Engineer: The target is a HIT domain-containing protein from the Microgenomates group: MKDCIFCKIVSGDISSYKVYEDKDFLSFLDIRPLTKGNCLVIPKKHYSWTYDVPSFGKYFEVAKKVGLAAQKTFKSDWICFLTLGLEVPHAHIRVIPRYKNDLHEAVINLNRIENFSEKQMINFAKKISQIIN

The starting antibody Fv, numbered sequentially along each chain, is: VH: DVQLQESGPSLVKPSQTLSLTCSVTGDAMDYAQWSWIRKFPGNRLEYMGYVNYKGSTYYNPSLKSRISITRDTSKNQYYLDLNSVTTEDTATYYCANTQFGYWGQGTLVTVSA VL: DIVLTQSPATLSVTPGNSVSLSCRASQSVYYLLHWYQQKSHESPRLLIKAAVLRESGIPSRFSGSGSGTDFTLSINSVETEDFGMYFCQQYFSKPRTFGGGTKLEIK

Predicted complex (target, then binder):
Amino acid sequence: MKDCIFCKIVSGDISSYKVYEDKDFLSFLDIRPLTKGNCLVIPKKHYSWTYDVPSFGKYFEVAKKVGLAAQKTFKSDWICFLTLGLEVPHAHIRVIPRYKNDLHEAVINLNRIENFSEKQMINFAKKISQIIN
Amino acid sequence: DVQLQESGPSLVKPSQTLSLTCSVTGDAMDYAQWSWIRKFPGNRLEYMGYVNYKGSTYYNPSLKSRISITRDTSKNQYYLDLNSVTTEDTATYYCANTQFGYWGQGTLVTVSA
Amino acid sequence: DIVLTQSPATLSVTPGNSVSLSCRASQSVYYLLHWYQQKSHESPRLLIKAAVLRESGIPSRFSGSGSGTDFTLSINSVETEDFGMYFCQQYFSKPRTFGGGTKLEIK
Repeated sequence: MKDCIFCKIVSGDISSYKVYEDKDFLSFLDIRPLTKGNCLVIPKKHYSWTYDVPSFGKYFEVAKKVGLAAQKTFKSDWICFLTLGLEVPHAHIRVIPRYKNDLHEAVINLNRIENFSEKQMINFAKKISQIIN
Repeated sequence: DVQLQESGPSLVKPSQTLSLTCSVTGDAMDYAQWSWIRKFPGNRLEYMGYVNYKGSTYYNPSLKSRISITRDTSKNQYYLDLNSVTTEDTATYYCANTQFGYWGQGTLVTVSA
Repeated sequence: DIVLTQSPATLSVTPGNSVSLSCRASQSVYYLLHWYQQKSHESPRLLIKAAVLRESGIPSRFSGSGSGTDFTLSINSVETEDFGMYFCQQYFSKPRTFGGGTKLEIK
């Protein structure tokens, strides 16, 4: 919708570190990443919740593809997927590469935000995208 | 590193078109947007508009009938055309991606008879 | 247009003291607000991105806080190289807008 941050990213009104795009879905790095390589996967159409997305299975297949690419790129130890949706009412899957020493433990700490330079973020997105494509 | 550099005339006569080029080098991202900003005497900044990676443009309504922003992706260049300038258009002009914090060095353009 | 109101317009400070600069948006911009520093004859330098994230290479004495409509840039123990103009900029809504700026000057 017009006041939706993610709709503005889809339209290109807000810039993003894009890693994947197809007909129905867009993926980009989270600008408040929980870990290195943390991506979001969103439907291009505005749905409030992940379970509102008509192609729910295909949606998670895209999230898996992005997650595996991030894991290969950064050699993460495993991947977590989260669908909280509390801040932005547009469906998004958080794709979170996990590292043994990342300090998130068994419960993801949403307040533990990494800070990467713009150069790093551009490079991360480029590397992930190259693996996917 | 992404680097931006403005080029074009430093002096333009009233009623003419101000034309500037922004050259982008380094690891520019195709999905970014590229903007023109100007700084007036007295330190007021005005966001003039952008062209994004999809080729879509946005122009500040205060400039809508006079402004055009275009791009040449093969040359990694972005262009500003501002028609029918007056002395009130005297400013330092920047090309930038303000979301990622990349700015050119700026070019002072004086509009004077 | 979203109006960003910065206060104070001028802030005189003795080096070593701490200051806070305010930016208030006329409507919510979420966290999509940047803080820029601009010294005379230089291009703007990104200090704080997304309201709270310090850009690479920015000294730790700079920090940002806030979301929605009220934002603060804090400088702990101001140094002489910190004098200059400070602008907030929102990138949530078109047109992108800048605040009027705060001039930080030596007392």

Analyst: All structures and effects on binding discussed here are computed by a model, not measured.

Engineer: What happens with heavy-chain Tyr102 to Val, plus light-chain Leu53 to Pro and Phe92 to Gln?

Analyst: The variant scores below its parent, the starting design, which stays. Val102 loses most of tyrosine's packing against target Glu118 and Ile122. Gln92 trades packing on target Asp3 and Ile5 for a hydrogen bond to the Asp3 backbone, while Pro53 leaves target Asn115 for Arg32 and Ile113. Lost aromatic packing may contribute, but no mutation is isolated.

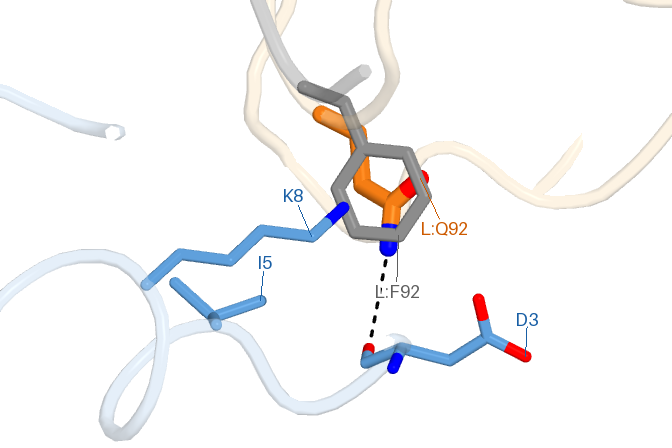
Light-chain Phe92 (gray) to Gln (orange), with target Asp3, Ile5 and Lys8 in blue. The close-ups each come from a single predicted structure, whose polar contacts are dashed; the text goes by what most predictions agree on, which may be fewer bonds.

Engineer: And heavy-chain Tyr53 to Phe, in CDR-H2?

Analyst: It scores level with the parent and is not kept. Tyrosine only grazes target Val10, Gly12, Lys18 and Glu21, and phenylalanine makes no lasting contact, so the hydroxyl seems to matter little.

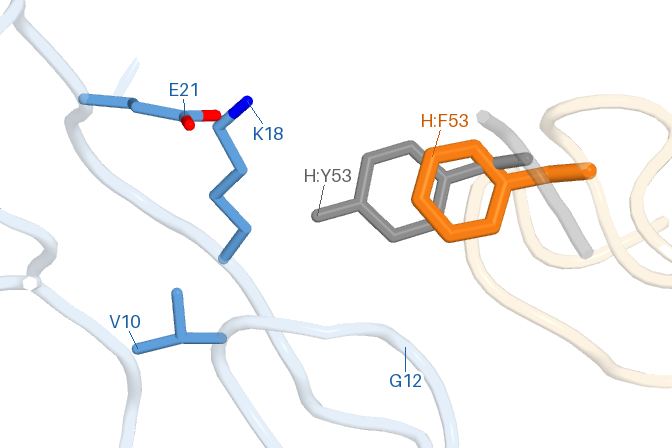
Heavy-chain Tyr53 to Phe, with target Val10, Gly12, Lys18 and Glu21.

Engineer: What about heavy-chain Tyr31 to Arg and Asn52 to Ser?

Analyst: Binding is about as likely, by the model, so the parent stays. Arg31 gives up packing on target Lys18, and Ser52 loses hydrogen bonds to the target backbone at Ser11 and Gly12. The contacts don't explain why this is tolerated.

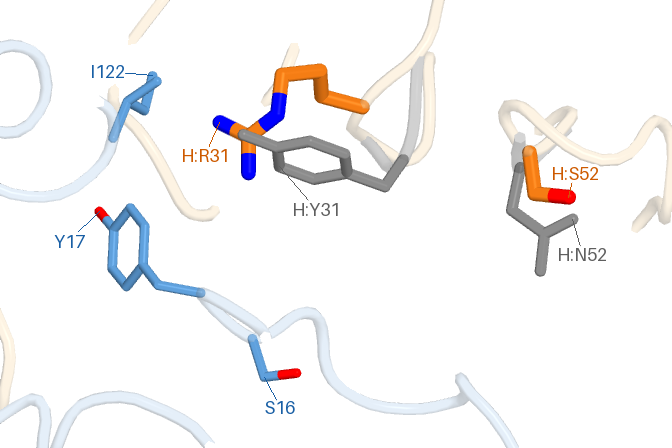
Heavy-chain Tyr31 to Arg and Asn52 to Ser, with the parent overlaid on the new pose near target Ser16, Tyr17 and Ile122.

Engineer: How does light-chain Arg96 to Tyr fare?

Analyst: It roughly ties with the parent and is set aside. This CDR-L3 arginine forms a salt bridge with target Asp13 and hydrogen bonds to its backbone, whereas tyrosine hardly reaches it. That charge pair appears dispensable.

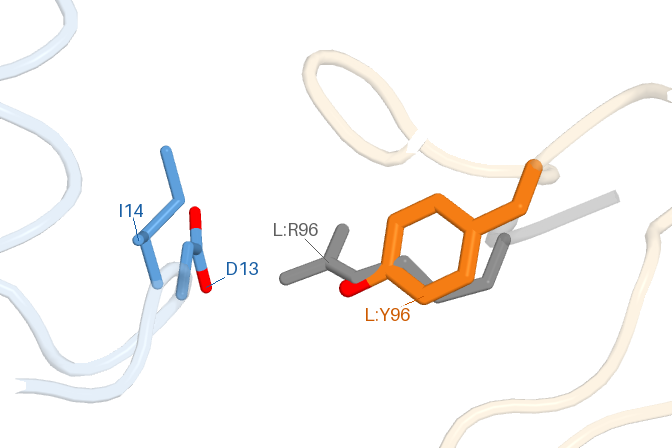
Light-chain Arg96 to Tyr, beside target Asp13 and Ile14.

Engineer: And heavy-chain Gln99 to Asp, in CDR-H3?

Analyst: This variant is more likely to bind, by the model, and becomes the parent. Aspartate keeps glutamine's packing on target Ser15 and the hydrogen bond to its backbone, then adds one to its side chain. The short carboxylate probably suits this spot because it can accept both bonds.

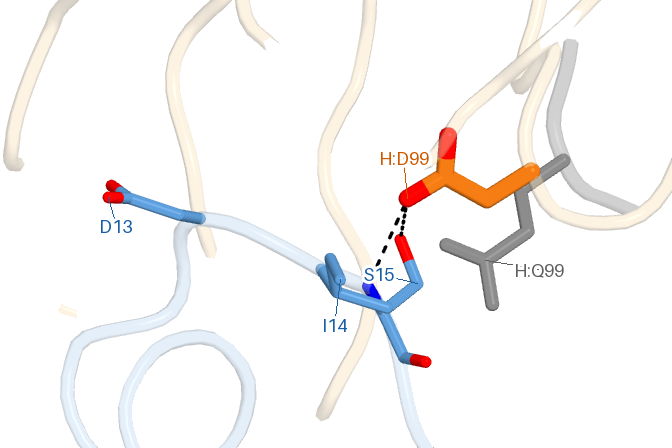
Heavy-chain Gln99 to Asp, with target Asp13, Ile14 and Ser15.

Engineer: What of heavy-chain Asp99 to Ile, with light-chain Lys49 to Leu and Phe92 to Leu?

Analyst: It scores far below the parent and is dropped. The model finds no reliable placement, so the new contacts are unknown. Hydrocarbon side chains cannot replace the hydrogen bonds from Asp99 to target Ser15 or from framework Lys49 to the target Phe116 backbone, which may explain the fall, though Phe92's ring is gone too.

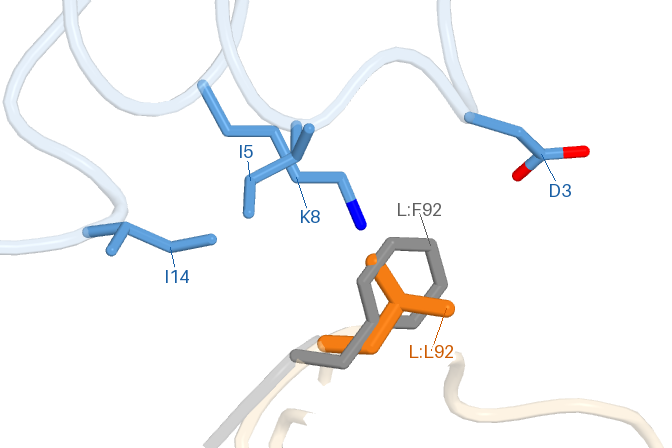
Light-chain Phe92 to Leu, with target Asp3, Ile5, Lys8 and Ile14.

Engineer: How about light-chain Ser56 to Asn, in CDR-L2?

Analyst: Predicted binding is essentially unchanged, and the parent stands. Asparagine rests against target Ser117, which serine only brushes, but heavy-chain Tyr102 loses its packing on target Ile122.

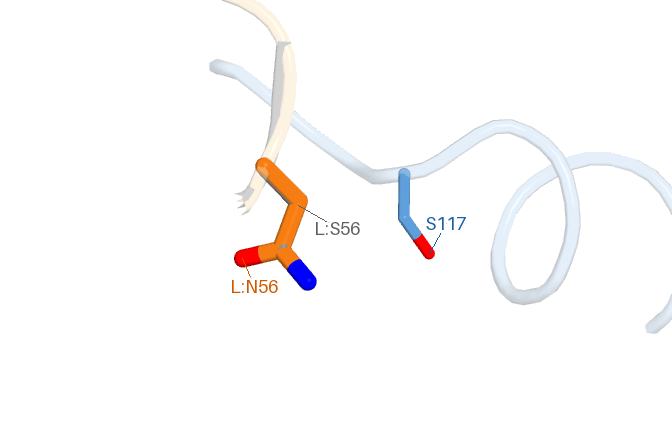
Light-chain Ser56 to Asn, beside target Ser117.

Engineer: And heavy-chain Tyr50 to Ser with light-chain Phe92 to His?

Analyst: The pair scores about even with the parent and is not kept. Ser50 loses the hydrogen bond to target Asp13. His92 retains packing on target Ile5 and the backbone bond to Lys8, suggesting that another ring can do part of phenylalanine's job.

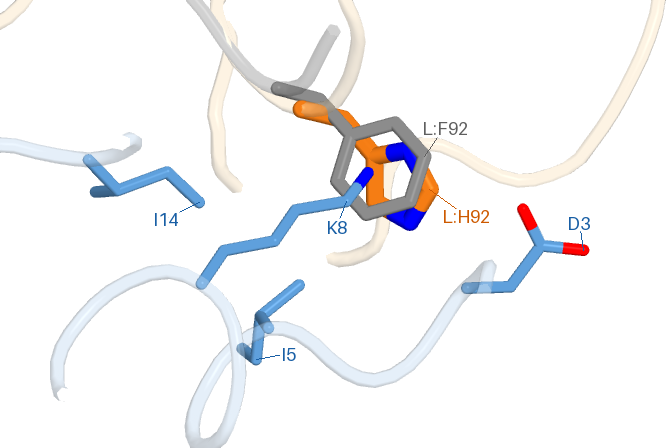
Light-chain Phe92 to His, with target Asp3, Ile5, Lys8 and Ile14.

Engineer: What does heavy-chain Ala32 to Pro do?

Analyst: By the model, it makes binding far less likely, so the parent stays. Alanine lightly touches target Ser15, while proline lies against target Ile122 in a shifted pose that puts heavy-chain Asp99 near the likewise negative target Glu118. Proline's rigid backbone may distort CDR-H1, with charge repulsion adding to the cost.

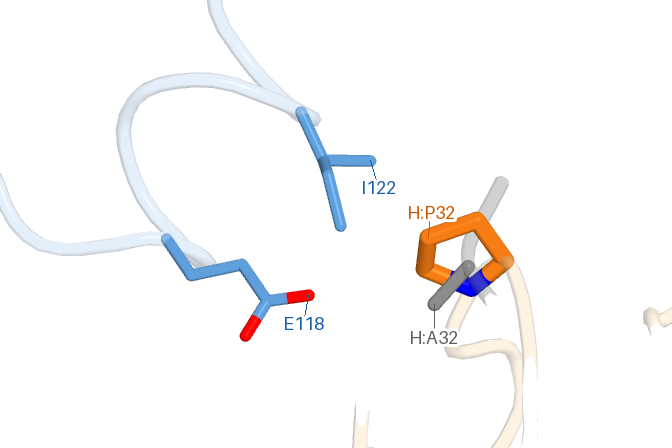
Heavy-chain Ala32 to Pro, with the parent overlaid on the new pose near target Glu118 and Ile122.

Engineer: What about heavy-chain Lys54 to Gln and Tyr102 to Lys, plus light-chain Phe92 to Val?

Analyst: They score much like the parent and are not adopted. Gln54 loses the hydrogen bond to the target Val10 backbone, and Val92 keeps only its backbone bond to target Lys8. Lys102 gains a salt bridge with target Glu118, perhaps offsetting those losses.

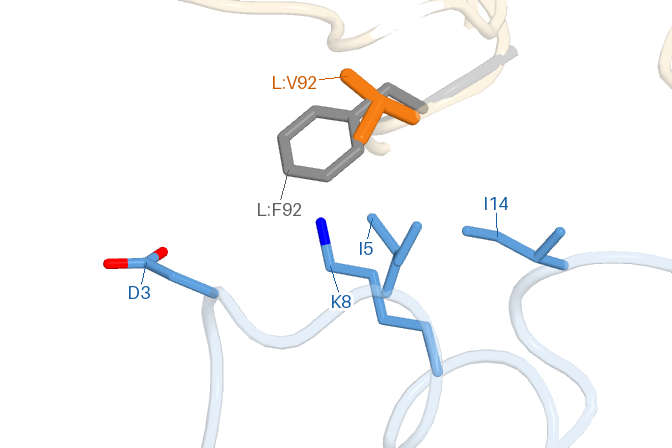
Light-chain Phe92 to Val, with target Asp3, Ile5, Lys8 and Ile14.

Engineer: And heavy-chain Phe100 to Arg with light-chain Tyr30 to Met?

Analyst: This variant scores above the parent and replaces it. In CDR-H3, arginine keeps phenylalanine's packing on target Tyr17 and Glu118, adding a salt bridge to Glu118 and a hydrogen bond to the Ser16 backbone. Met30 lies against target Ile5, as tyrosine does. Arginine's long stem and charged tip offer a plausible reason, but the two mutations' effects cannot be separated.

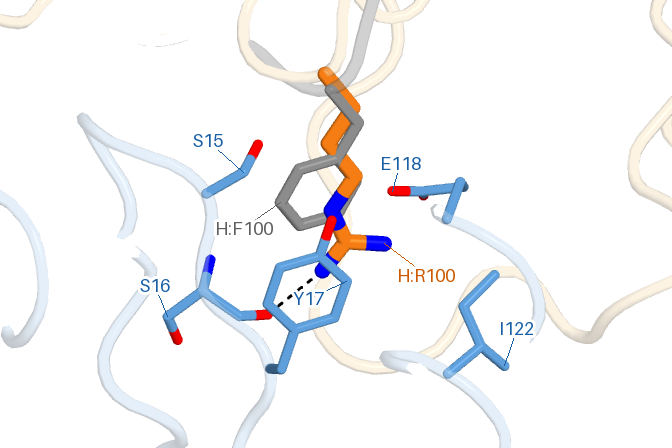
Heavy-chain Phe100 to Arg, with target Ser16, Tyr17 and Glu118.

Engineer: How does heavy-chain Gln33 to Leu fare with light-chain Val52 to Ile and Pro95 to Leu?

Analyst: The combination is more likely to bind, by the model, and becomes the parent. Leu33 exchanges hydrogen bonds to the target backbone at Gly12 and Asp13 for packing on Asp13, keeping its own backbone bond to Ser15. The larger Ile52 reaches target Arg32, while position 95 has no stable contact before or after. Added packing may help, though the credit belongs to the set.

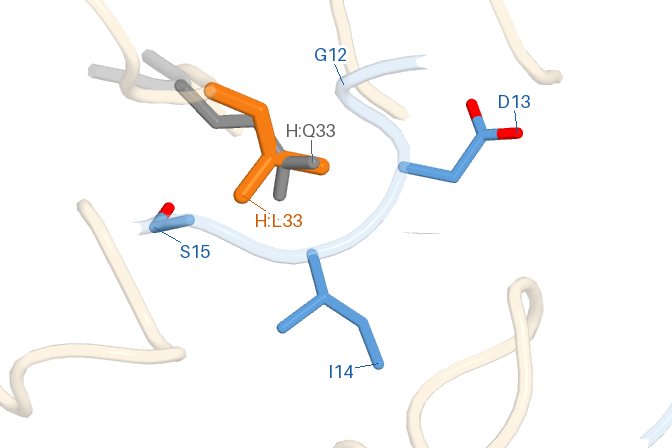
Heavy-chain Gln33 to Leu, with target Gly12, Asp13, Ile14 and Ser15.

Engineer: What of heavy-chain Asp27 to Glu, Tyr31 to Ser and Lys54 to Leu?

Analyst: Together they score below the parent and are dropped. Ser31 loses tyrosine's contacts with target Ser16 and Lys18, and Leu54 cannot supply lysine's hydrogen bond to the target Val10 backbone. Position 27 has no lasting contact either way. Other variants tolerate changes at 31 or 54, so the cost may come from these particular replacements or from changing both.

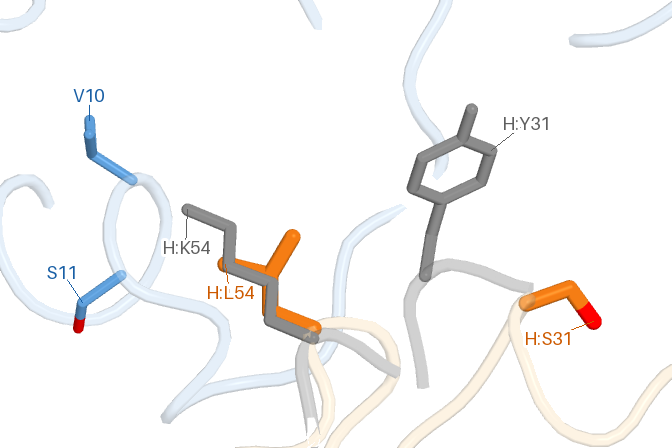
Heavy-chain Tyr31 to Ser and Lys54 to Leu, with the parent overlaid on the new pose near target Val10 and Ser11.

Engineer: And light-chain Ser93 to Gln?

Analyst: The prediction hardly moves, and the parent remains. Both side chains merely skim target Lys8, so the extra length apparently adds nothing.

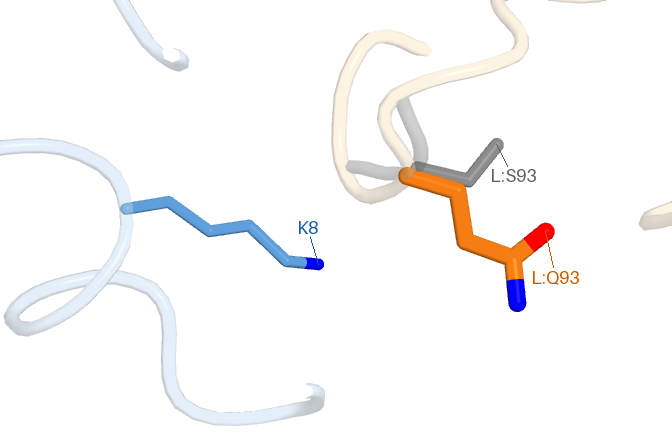
Light-chain Ser93 to Gln, beside target Lys8.

Engineer: What about heavy-chain Tyr31 to Phe?

Analyst: It scores on a par with the parent, which stays. Phenylalanine preserves the backbone bond with target Ser16 and the packing on Lys18. Only the hydrogen bond to Lys18 disappears, suggesting that the hydroxyl is optional.

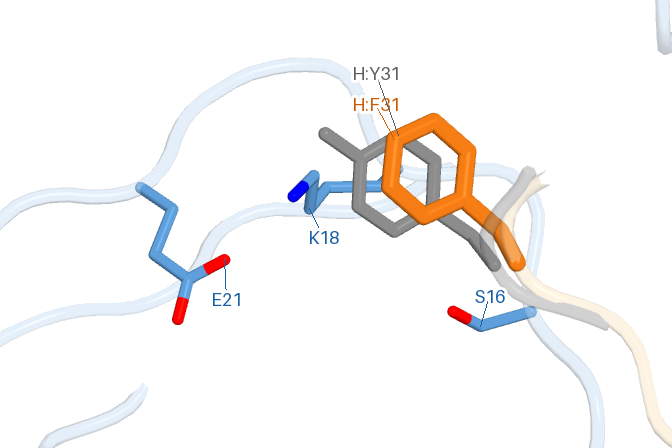
Heavy-chain Tyr31 to Phe, with target Ser16, Lys18 and Glu21.

Engineer: And heavy-chain Tyr102 to Lys with light-chain Lys94 to Arg?

Analyst: The variant is about as likely to bind, by the model, and is not kept. Lys102 adds a salt bridge with target Glu118, while Arg94 stays against target Asp13 but loses the salt bridge there. The two effects may cancel.

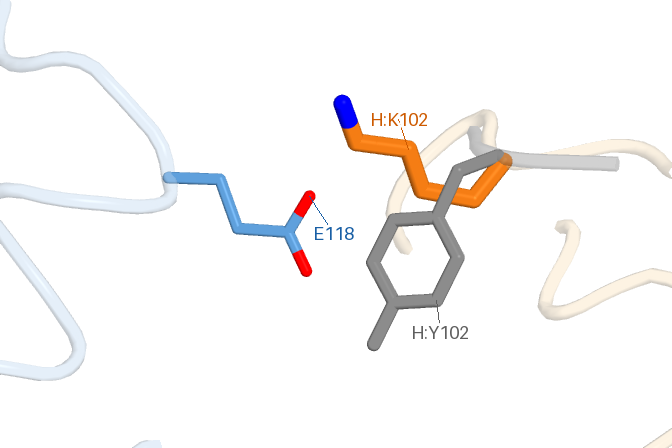
Heavy-chain Tyr102 to Lys, beside target Glu118.

Engineer: Which design is best overall?

Analyst: The one carrying heavy-chain Gln33 to Leu, Gln99 to Asp and Phe100 to Arg, with light-chain Tyr30 to Met, Val52 to Ile and Pro95 to Leu. It scores far above the start, with a confidently predicted interface: VH: DVQLQESGPSLVKPSQTLSLTCSVTGDAMDYALWSWIRKFPGNRLEYMGYVNYKGSTYYNPSLKSRISITRDTSKNQYYLDLNSVTTEDTATYYCANTDRGYWGQGTLVTVSA VL: DIVLTQSPATLSVTPGNSVSLSCRASQSVMYLLHWYQQKSHESPRLLIKAAILRESGIPSRFSGSGSGTDFTLSINSVETEDFGMYFCQQYFSKLRTFGGGTKLEIK

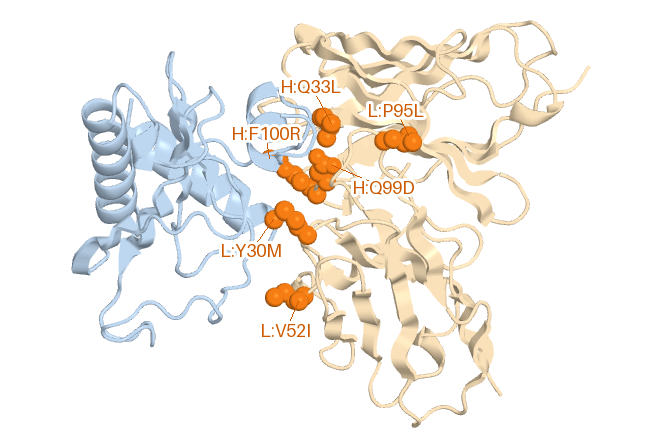
The final complex, with the target pale blue, the binder pale orange and the mutated side chains as orange spheres.

Engineer: So what does this target want from a binder?

Analyst: The predictions favor a polar CDR-H3. The clearest case is a short hydrogen-bond acceptor, Asp, at heavy-chain 99 facing target Ser15. As parts of combinations, they also favor a long, positive Arg at heavy-chain 100 spanning target Ser16 and Glu118, and hydrophobic side chains at heavy-chain 33, light-chain 30 and light-chain 52, against target Asp13, Ile5 and Arg32 respectively.

Around these, the best design keeps rings at heavy-chain 31 and light-chain 92 against target Lys18 and Ile5, and lysines at heavy-chain 54 and light-chain 49 bonded to the target backbone, although the first three tolerate some substitutions. The predictions disfavor proline at heavy-chain 32, the combination that makes heavy-chain 99 and light-chain 49 hydrophobic, and those that strip contacts from heavy-chain 31 and 54 together or pair lost aromatic packing with proline at light-chain 53.